# Substitutions in a nanobody against an MmcQ/YjbR family protein

The target was a DNA-binding protein of the MmcQ/YjbR family.

Target sequence: MTDEDLISLALGLPEAAESSHFGTRDFRVRGKIFMTLRGPDFCVVKLTPDQQQMASAVMPRHVAAVPGSWGLKGWTRLFHRDAGNEEIKRLLRQAWRNVAPKSMALPED

Starting nanobody: QWQLVESGGGLVQAGGSLRLSCTASGFTFSDNMMGWYRQTAGNEREWVAFIDDDGITNYADSVKGRFTISRDNAKNTVYLQMNSLKPEDTAVYYCAALDGDTAELSWGQGTPVTVSS

Predicted complex (target, then binder):
């Protein structure tokens, strides 16, 4: 998935908005960050620890926890450029769901 | 509930120095990314400096070499040492924290800094 496709997918989620924190571009729903453009060749998404463990096992070449205490909280690196588009889309939708209000619907694609 | 409270702002002559402090209460300080922003009238808040939970720092180009961010986790406090101040550094300075559990930025109330020529 290209960086441009990733950004378009993030902004296509309900009430998604681009912002930044401490000089790094981020994507938020109702003020909560679900994705950051941290690295030149990866993004970071807010998964649960269980989702992170599952995604890392299924996609070990494309998914790795952020090092340190942030990774323990579920923040996860996605090496999206050589990964399948449907897999990255699913993980991004999970990240949005994790931080969005429970009452906010996520339409099927 | 937790809070961020800034202090140390004031009036200073160009070329002078100030040290800003931001004290956090009601949460575990050591797990958060901390930083400083500033805002002039009619403009959006501008990022100034950041320090992560490992003590890694970064700065906006406009302050690099003049400002130093540091943290004291025992006191739940982040500092901004501002040296060689210029009139264009005049702003309200805000402390910010990114909470890794809630995925939210939190803000202090701001401390005004005026640098006179």
């Amino acid at each position: 998935m290209t960086d441009e496709d990733l950004i378009s997918l993030a902004l296509g989620l309900p009430e998604a908005a681009e912002s930044s924190h401490f000089g790094t571009r981020d994507f938020r729903v109702r003020g909560k960050i679900f994705m950051t453009l941290r690295g030149p060749d990866f993004c970071v998404v807010k998964l649960t620890p269980d989702q992170q463990q599952m995604a890392s096992a299924v996609m070990p070449r494309h998914v790795a926890a952020v090092p340190g205490s942030w990774g323990l909280k579920g923040w996860t690196r996605l090496f999206h450029r050589d990964a399948g588009n449907e897999e990255i889309k699913r993980l991004l939708r999970q990240a949005w769901r994790n931080v969005a209000p429970k009452s906010m619907a996520l339409p099927e694609d | 509930q937790w809070q961020l409270v800034e202090s140390g702002g004031g009036l200073v002559q160009a070329g002078g120095s100030l040290r800003l402090s931001c004290t956090a209460s009601g949460f575990t300080f050591s797990d958060n990314m901390m930083g400083w922003y500033r805002q002039t009238a009619g403009n959006e808040r501008e990022w100034v400096a950041f320090i992560d939970d490992d003590g890694i720092t970064n700065y906006a180009d406009s302050v690099k070499g003049r400002f130093t961010i540091s943290r004291d986790n025992a006191k739940n406090t982040v500092y901004l040492q501002m040296n060689s101040l210029k009139p264009e550094d005049t702003a309200v300075y805000y402390c910010a924290a990114l909470d890794g559990d809630t995925a939210e930025l939190s803000w202090g109330q701001g401390t005004p800094v005026t640098v006179s020529s």

The site on the target included H21, K32, I33 and W75 from strands, F22, G31 and P67 from loops, and S69, W70 and K73 from a helical segment. All structures here were computed, and every verdict on binding came from a prediction about the interface, not from a measurement.

Each step tested substitutions on the incumbent, the best design up to that point. Positions are numbered sequentially along each chain, not by an antibody scheme.

## Step 1: A to P at position 96, D to E at position 101

These two CDR3 substitutions were expected to hurt. Binder P96 lay against target F22 as alanine had, while E101 still touched target K73 but lost the aspartate's salt bridge. The longer acid may have placed its charge poorly, or proline may have strained the backbone.

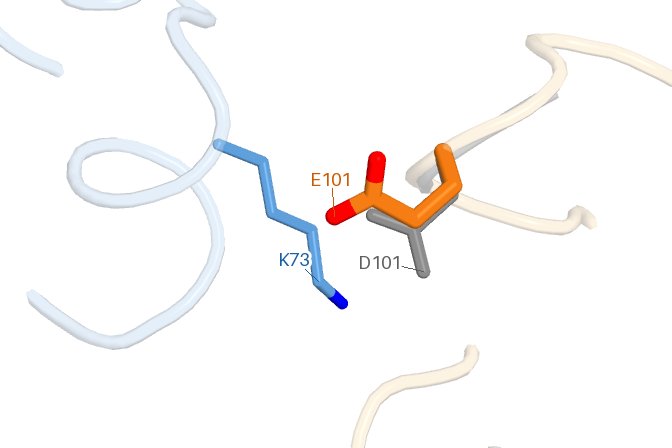
D to E at position 101 beside target K73, with the old side chain gray, the new one orange and the target blue. Throughout, dashed lines are the polar contacts of just the one model drawn; only those that persist from model to model count as bonds in the text.

## Step 2: F to T at position 50, E to R at position 104

The modelled interface deteriorated with this pair. In CDR2, threonine still met target F22, though without an aromatic ring. In CDR3, arginine hydrogen-bonded to the backbone of target R30 but brought a positive charge close to target K32, a likely source of repulsion.

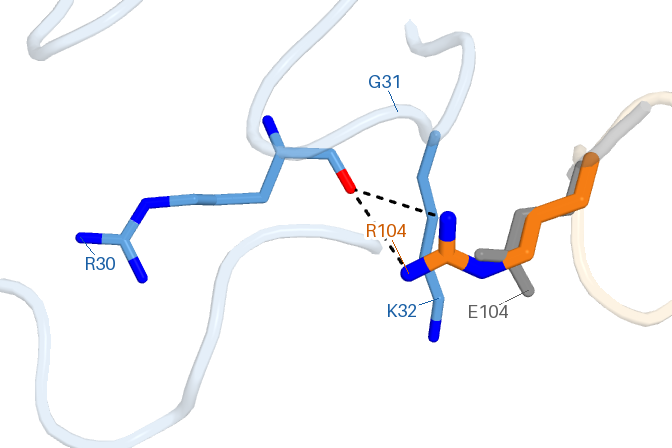
E to R at position 104, with target R30, G31 and K32.

## Step 3: G to N at position 100, A to I at position 103

Enlarging these two small CDR3 residues was predicted to destabilize the complex severely. Binder N100 reached target S69 and W70 but lost glycine's backbone hydrogen bond to W75. Binder A103 had nestled against target K32, I33 and W75, bonding backbone to backbone with I33; isoleucine touched only K46 and W75. The new contacts apparently could not replace the backbone bonds.

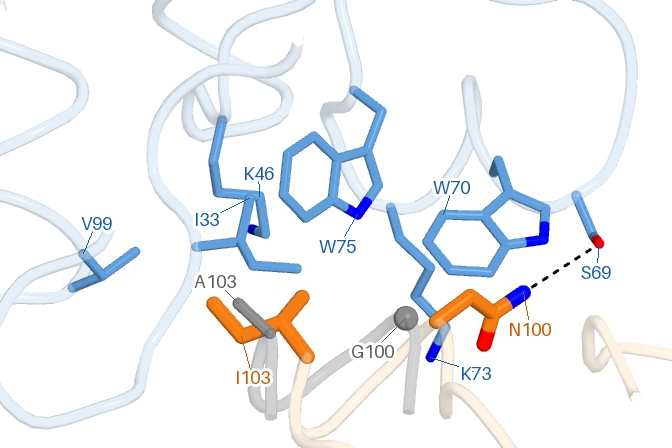
A to I at position 103 and G to N at position 100, with target I33, K46, S69, W70 and W75.

## Step 4: D to E at position 101, E to D at position 104

Swapping the two CDR3 acids was expected to hurt badly. Target K32 gained a salt bridge from binder D104 and a backbone hydrogen bond from binder T102, but E101 only grazed target K46 and K73. As in step 1, glutamate lost the K73 salt bridge, suggesting that length mattered even with charge conserved.

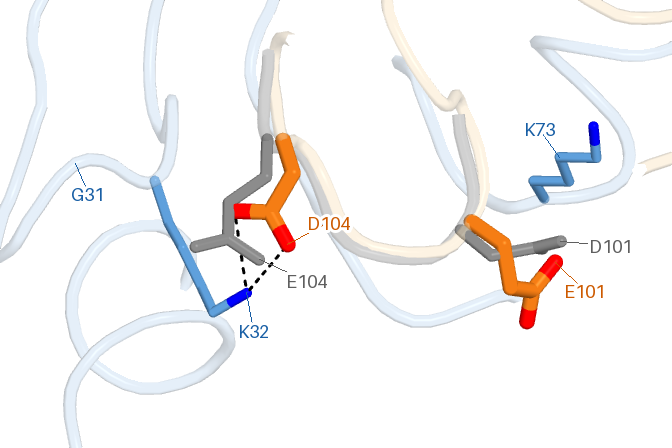
E to D at position 104 and D to E at position 101, with target G31, K32 and K73.

## Step 5: G to P at position 35, D to N at position 99

The modelled interface deteriorated sharply, and no reliable pose emerged. Binder G35 in CDR1 had only brushed target F22, as D99 in CDR3 had brushed target W70. Such faint contacts explained little; proline may have distorted the nanobody itself.

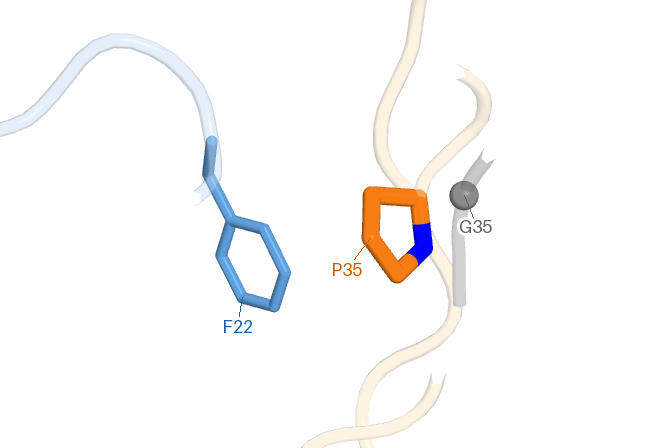
G to P at position 35, with target F22.

## Step 6: A to L at position 96, A to L at position 103

Two leucines in CDR3 were predicted to destabilize the complex greatly, leaving the binder's placement uncertain. Binder A96 had rested on target F22, and A103 on target K32, I33 and W75. One or both spots probably lacked room for leucine.

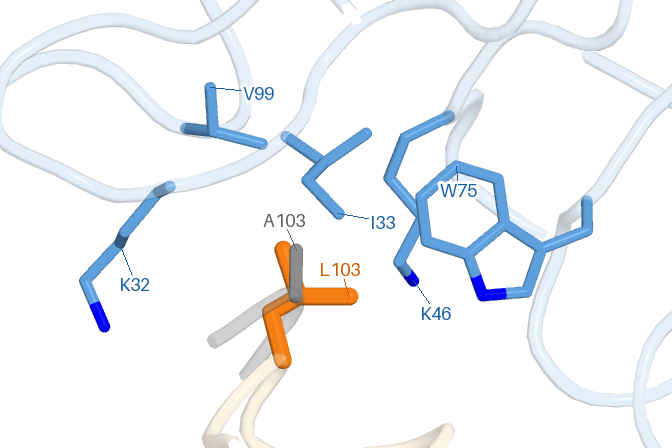
A to L at position 103, with target K32, I33 and W75.

## Step 7: D to E at position 31, D to H at position 53

This pair was expected to make little difference, and the incumbent stayed. In CDR1, E31 kept the backbone hydrogen bond to target W70 and leaned on target S69. In CDR2, histidine lost the aspartate's hydrogen bond to S69 and found no lasting partner. Gain and loss may have cancelled, or both may have been minor.

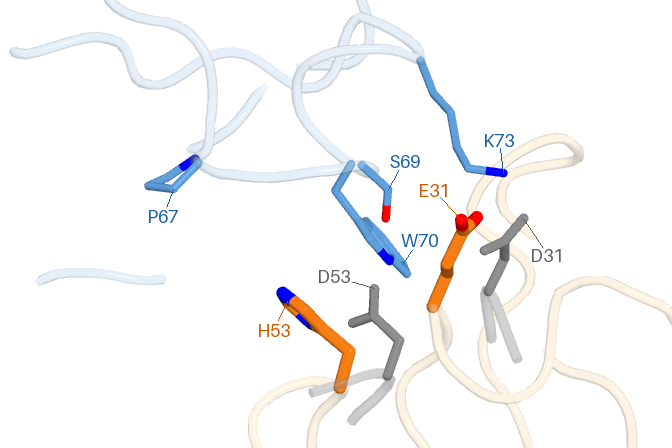
D to E at position 31 and D to H at position 53, with target S69 and W70.

## Step 8: L to Y at position 98, E to Y at position 104

With two tyrosines in CDR3, the modelled interface deteriorated greatly. Binder Y98 retained leucine's contacts with target H21, I33 and W70 and added F22 and W75, while position 104 shifted from target K32 to G31. Touching more residues need not mean fitting better, and the ring at 98 may have crowded its neighbours.

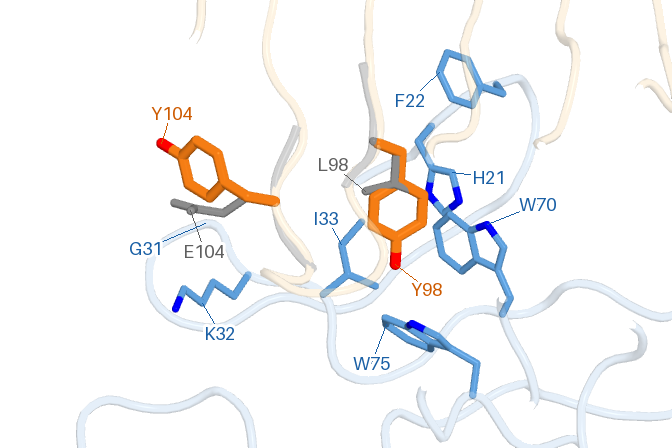
L to Y at position 98 and E to Y at position 104, with target H21, F22, G31, I33, W70 and W75.

## Step 9: M to K at position 33, G to S at position 100

These CDR1 and CDR3 substitutions were expected to hurt. Serine added a hydrogen bond to target K73, but lysine gave up methionine's contact with target F22 and sat near the like-charged R38. Binder L98 also lost its packing on target I33, A103 its backbone bond there, and E104 its contact with target K32, suggesting that CDR3 had shifted.

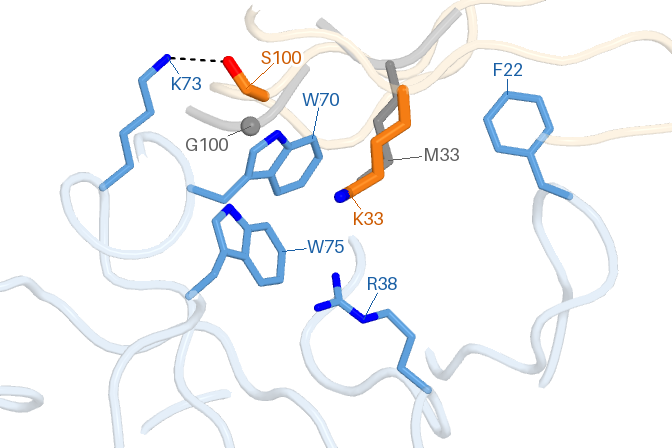
G to S at position 100 and M to K at position 33, with target F22, R38, W70 and K73.

## Step 10: G to W at position 35, A to L at position 103

Added bulk in CDR1 and CDR3 was predicted to destabilize the complex severely. No trustworthy pose was found, so the new contacts were unknown. Crowding was plausible, either near target F22 or where binder A103 had paired with target I33.

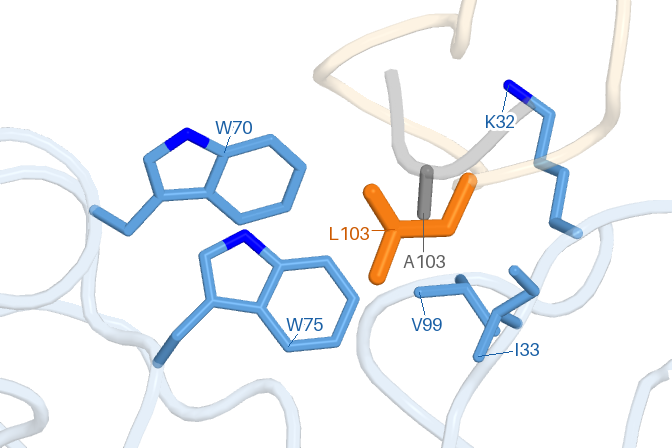
A to L at position 103, laid onto the incumbent's pose, with target K32, I33 and W75.

## Step 11: T to E at position 102, A to Q at position 103

The modelled interface deteriorated when these CDR3 neighbours changed. Binder E102 gained a backbone hydrogen bond to target K32, D31 a hydrogen bond to target S69, and D99 a salt bridge to target K73. Glutamine, however, kept only target W75 among alanine's partners, and losing the I33 backbone bond may have outweighed those gains.

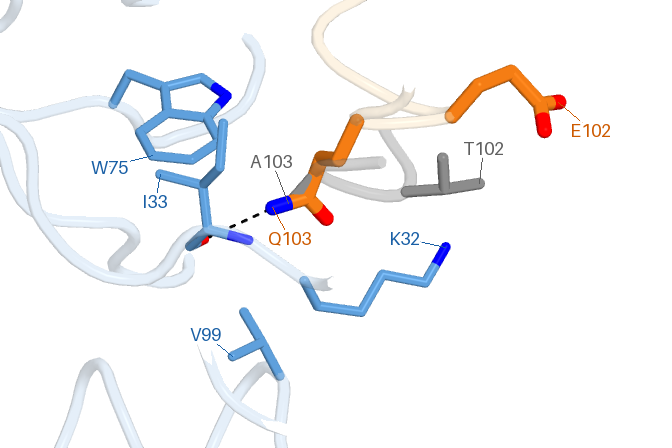
A to Q at position 103 and T to E at position 102, with target K32, I33 and W75.

## Step 12: G to S at position 35, D to L at position 99

This CDR1 and CDR3 pair was expected to hurt greatly, and the binder could not be placed with confidence. Neither original residue had more than a glancing contact with the target, so one or both may instead have supported the shape of the binder's loops.

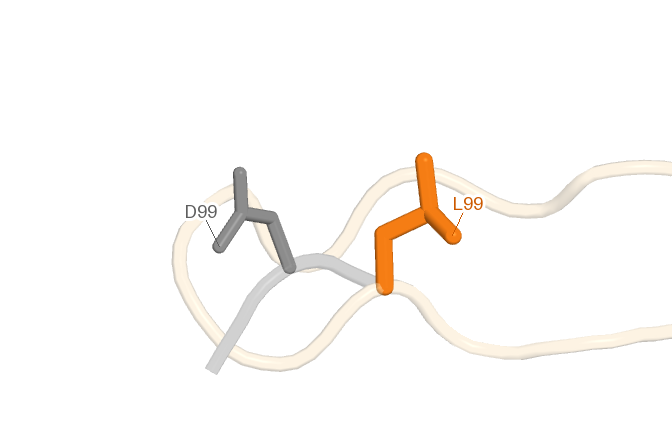
D to L at position 99, with no target residue near enough to draw.

## Step 13: M to T at position 33, L to V at position 98

Shortening these CDR1 and CDR3 side chains was predicted to destabilize the complex. Threonine kept target F22 but no longer reached W70, whereas valine retained target H21, I33 and W70. Binder L105 also came away from F22. The smaller residues probably covered this aromatic surface less fully.

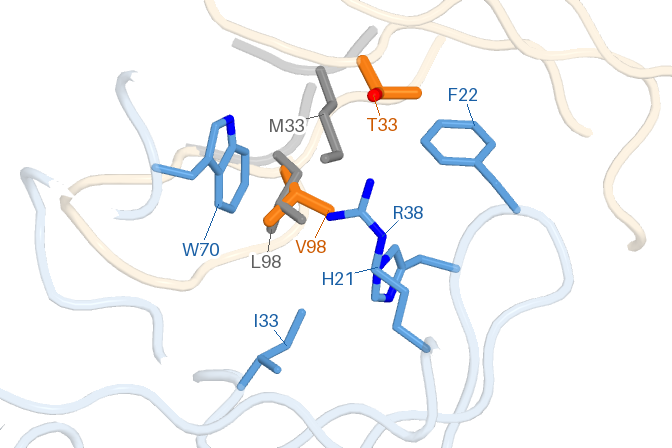
L to V at position 98 and M to T at position 33, with target H21, F22, I33 and W70.

## Step 14: D to L at position 54, D to W at position 101

Replacing two aspartates was expected to help, and this variant became the incumbent. In CDR3, tryptophan lay against target K73 without the former salt bridge. Position 54 in CDR2 had no persistent target contact before or after. The contacts did not explain the gain, and neither substitution could be credited alone.

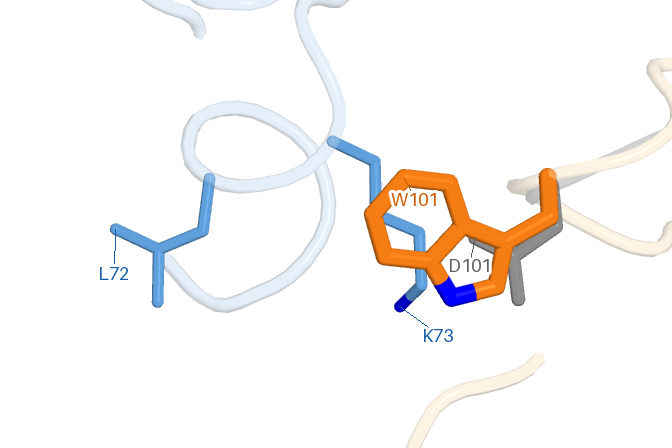
D to W at position 101, with target L72 and K73.

## Step 15: L to Y at position 98, E to Q at position 104

Against the new incumbent, the modelled interface deteriorated sharply. No dependable pose remained to show what replaced the contacts of binder L98 with target H21, I33 and W70, or of E104 with target K32. Tyrosine at 98 had again accompanied a large setback, consistent with crowding.

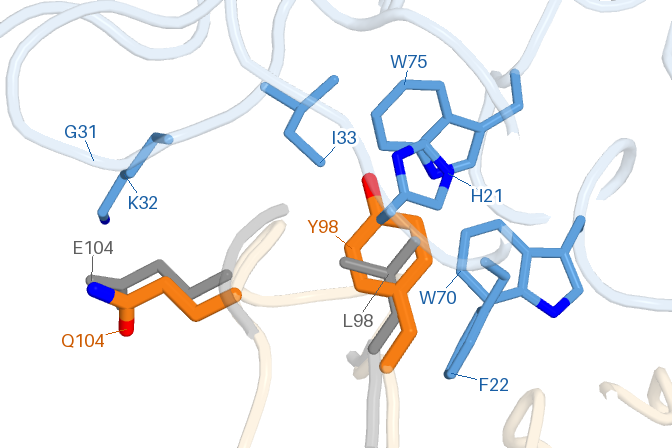
L to Y at position 98 and E to Q at position 104, with target H21, K32, I33 and W70.

## Step 16: E to I at position 104, L to I at position 105

Adjacent isoleucines in CDR3 were predicted to destabilize the complex greatly, and the pose became uncertain. Binder E104 had touched target K32, and L105 target F22. Isoleucine branches close to the backbone, which may not have suited this part of the loop.

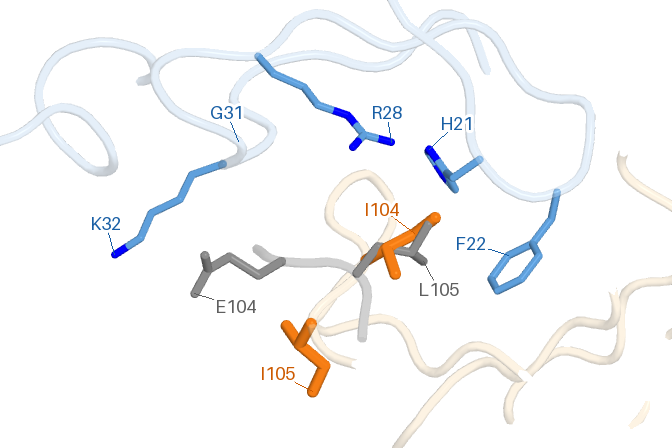
E to I at position 104 and L to I at position 105, laid onto the incumbent's pose, with target F22 and K32.

## Step 17: G to P at position 100, W to D at position 101

The modelled interface improved, and both CDR3 substitutions joined L54 in the incumbent. Proline preserved the backbone hydrogen bond to target W75 and added packing against W70 and K73. The restored aspartate recovered its K73 salt bridge, and binder D31 gained a hydrogen bond to target S69. Proline may also have stiffened the loop in a useful shape, though its effect was not isolated.

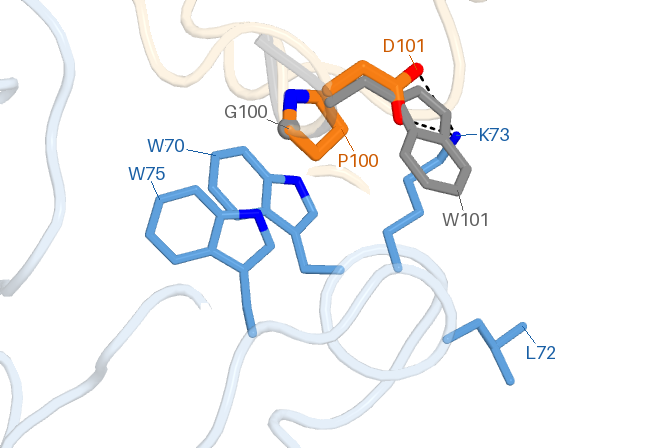
G to P at position 100 and W to D at position 101, with target W70, K73 and W75.

## Step 18: N to L at position 32, E to Y at position 104

These CDR1 and CDR3 substitutions were expected to help, and both were carried forward. Binder position 32 lost its faint contact with target W70, and tyrosine traded a salt bridge with target K32 for packing on G31, whose lack of a side chain may have let the ring approach. Binder D31, M33 and L105 lost packing on target S69, F22 and H21, respectively, so the contacts did not account for the gain. The result did suggest that Y98 had been the liability in step 8.

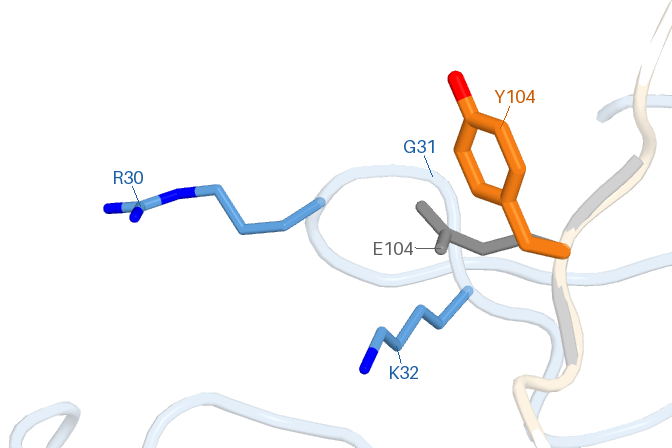
E to Y at position 104, with target R30, G31 and K32.

## Step 19: D to Q at position 53, A to R at position 103

This CDR2 and CDR3 pair was predicted to destabilize the complex severely. Glutamine stayed against target W70 but lost the aspartate's hydrogen bonds to S69. Arginine kept alanine's contacts, including the backbone bond, yet put a probably repulsive charge beside target K32. Binder L105 regained target H21, while D31 lost packing on target K73 and Y104 on target G31.

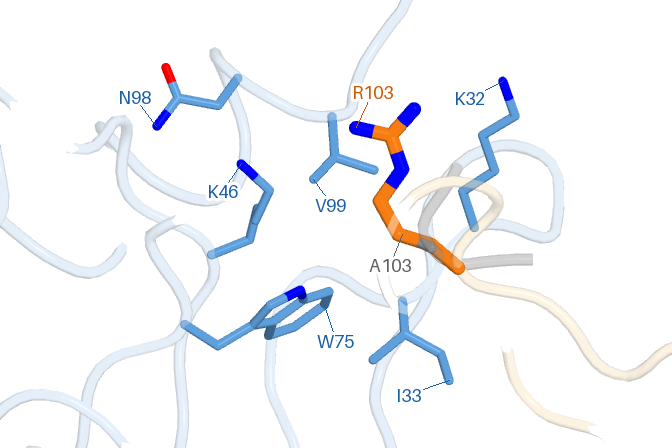
A to R at position 103, with target K32, I33 and W75.

## The resulting design

The best design came from step 18, with a confidently modelled interface and predicted binding far better than at the start. It carried N to L at position 32, D to L at position 54, G to P at position 100 and E to Y at position 104. In its model, binder L54 rested against target P67, and D31 formed a salt bridge with target K73.

Final nanobody: QWQLVESGGGLVQAGGSLRLSCTASGFTFSDLMMGWYRQTAGNEREWVAFIDDLGITNYADSVKGRFTISRDNAKNTVYLQMNSLKPEDTAVYYCAALDPDTAYLSWGQGTPVTVSS

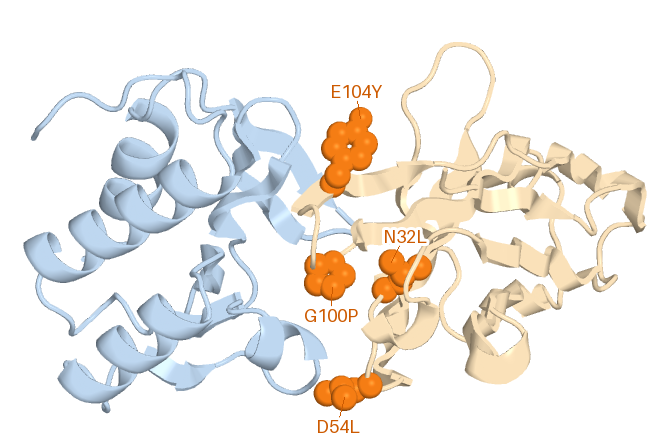
The whole final complex, with the target pale blue, the binder pale orange and side chains that differ from the start as orange spheres.

## What this target wants from a binder

Because substitutions came in pairs, preferences at single positions remained inferences. The predictions favored an aromatic and nonpolar cradle for target F22, built from binder Y37, W47, F50, A96 and L105. They also favored medium-sized nonpolar residues, M33 and L98, against target W70.

In CDR3, the favored arrangement had proline at 100 holding the backbone bond to target W75, and a small alanine at 103 pairing with the backbone of target I33. Aspartate at 101 appeared to suit target K73 better than glutamate, although tryptophan was tolerated. Around the rim, binder D31 and D53 hydrogen-bonded to target S69, while L54 and Y104 covered target P67 and G31.

The predictions disfavored every variant that enlarged binder A96 or A103, resized L98, or replaced G35 or D99. They also argued against placing positive side chains beside target K32 or R38.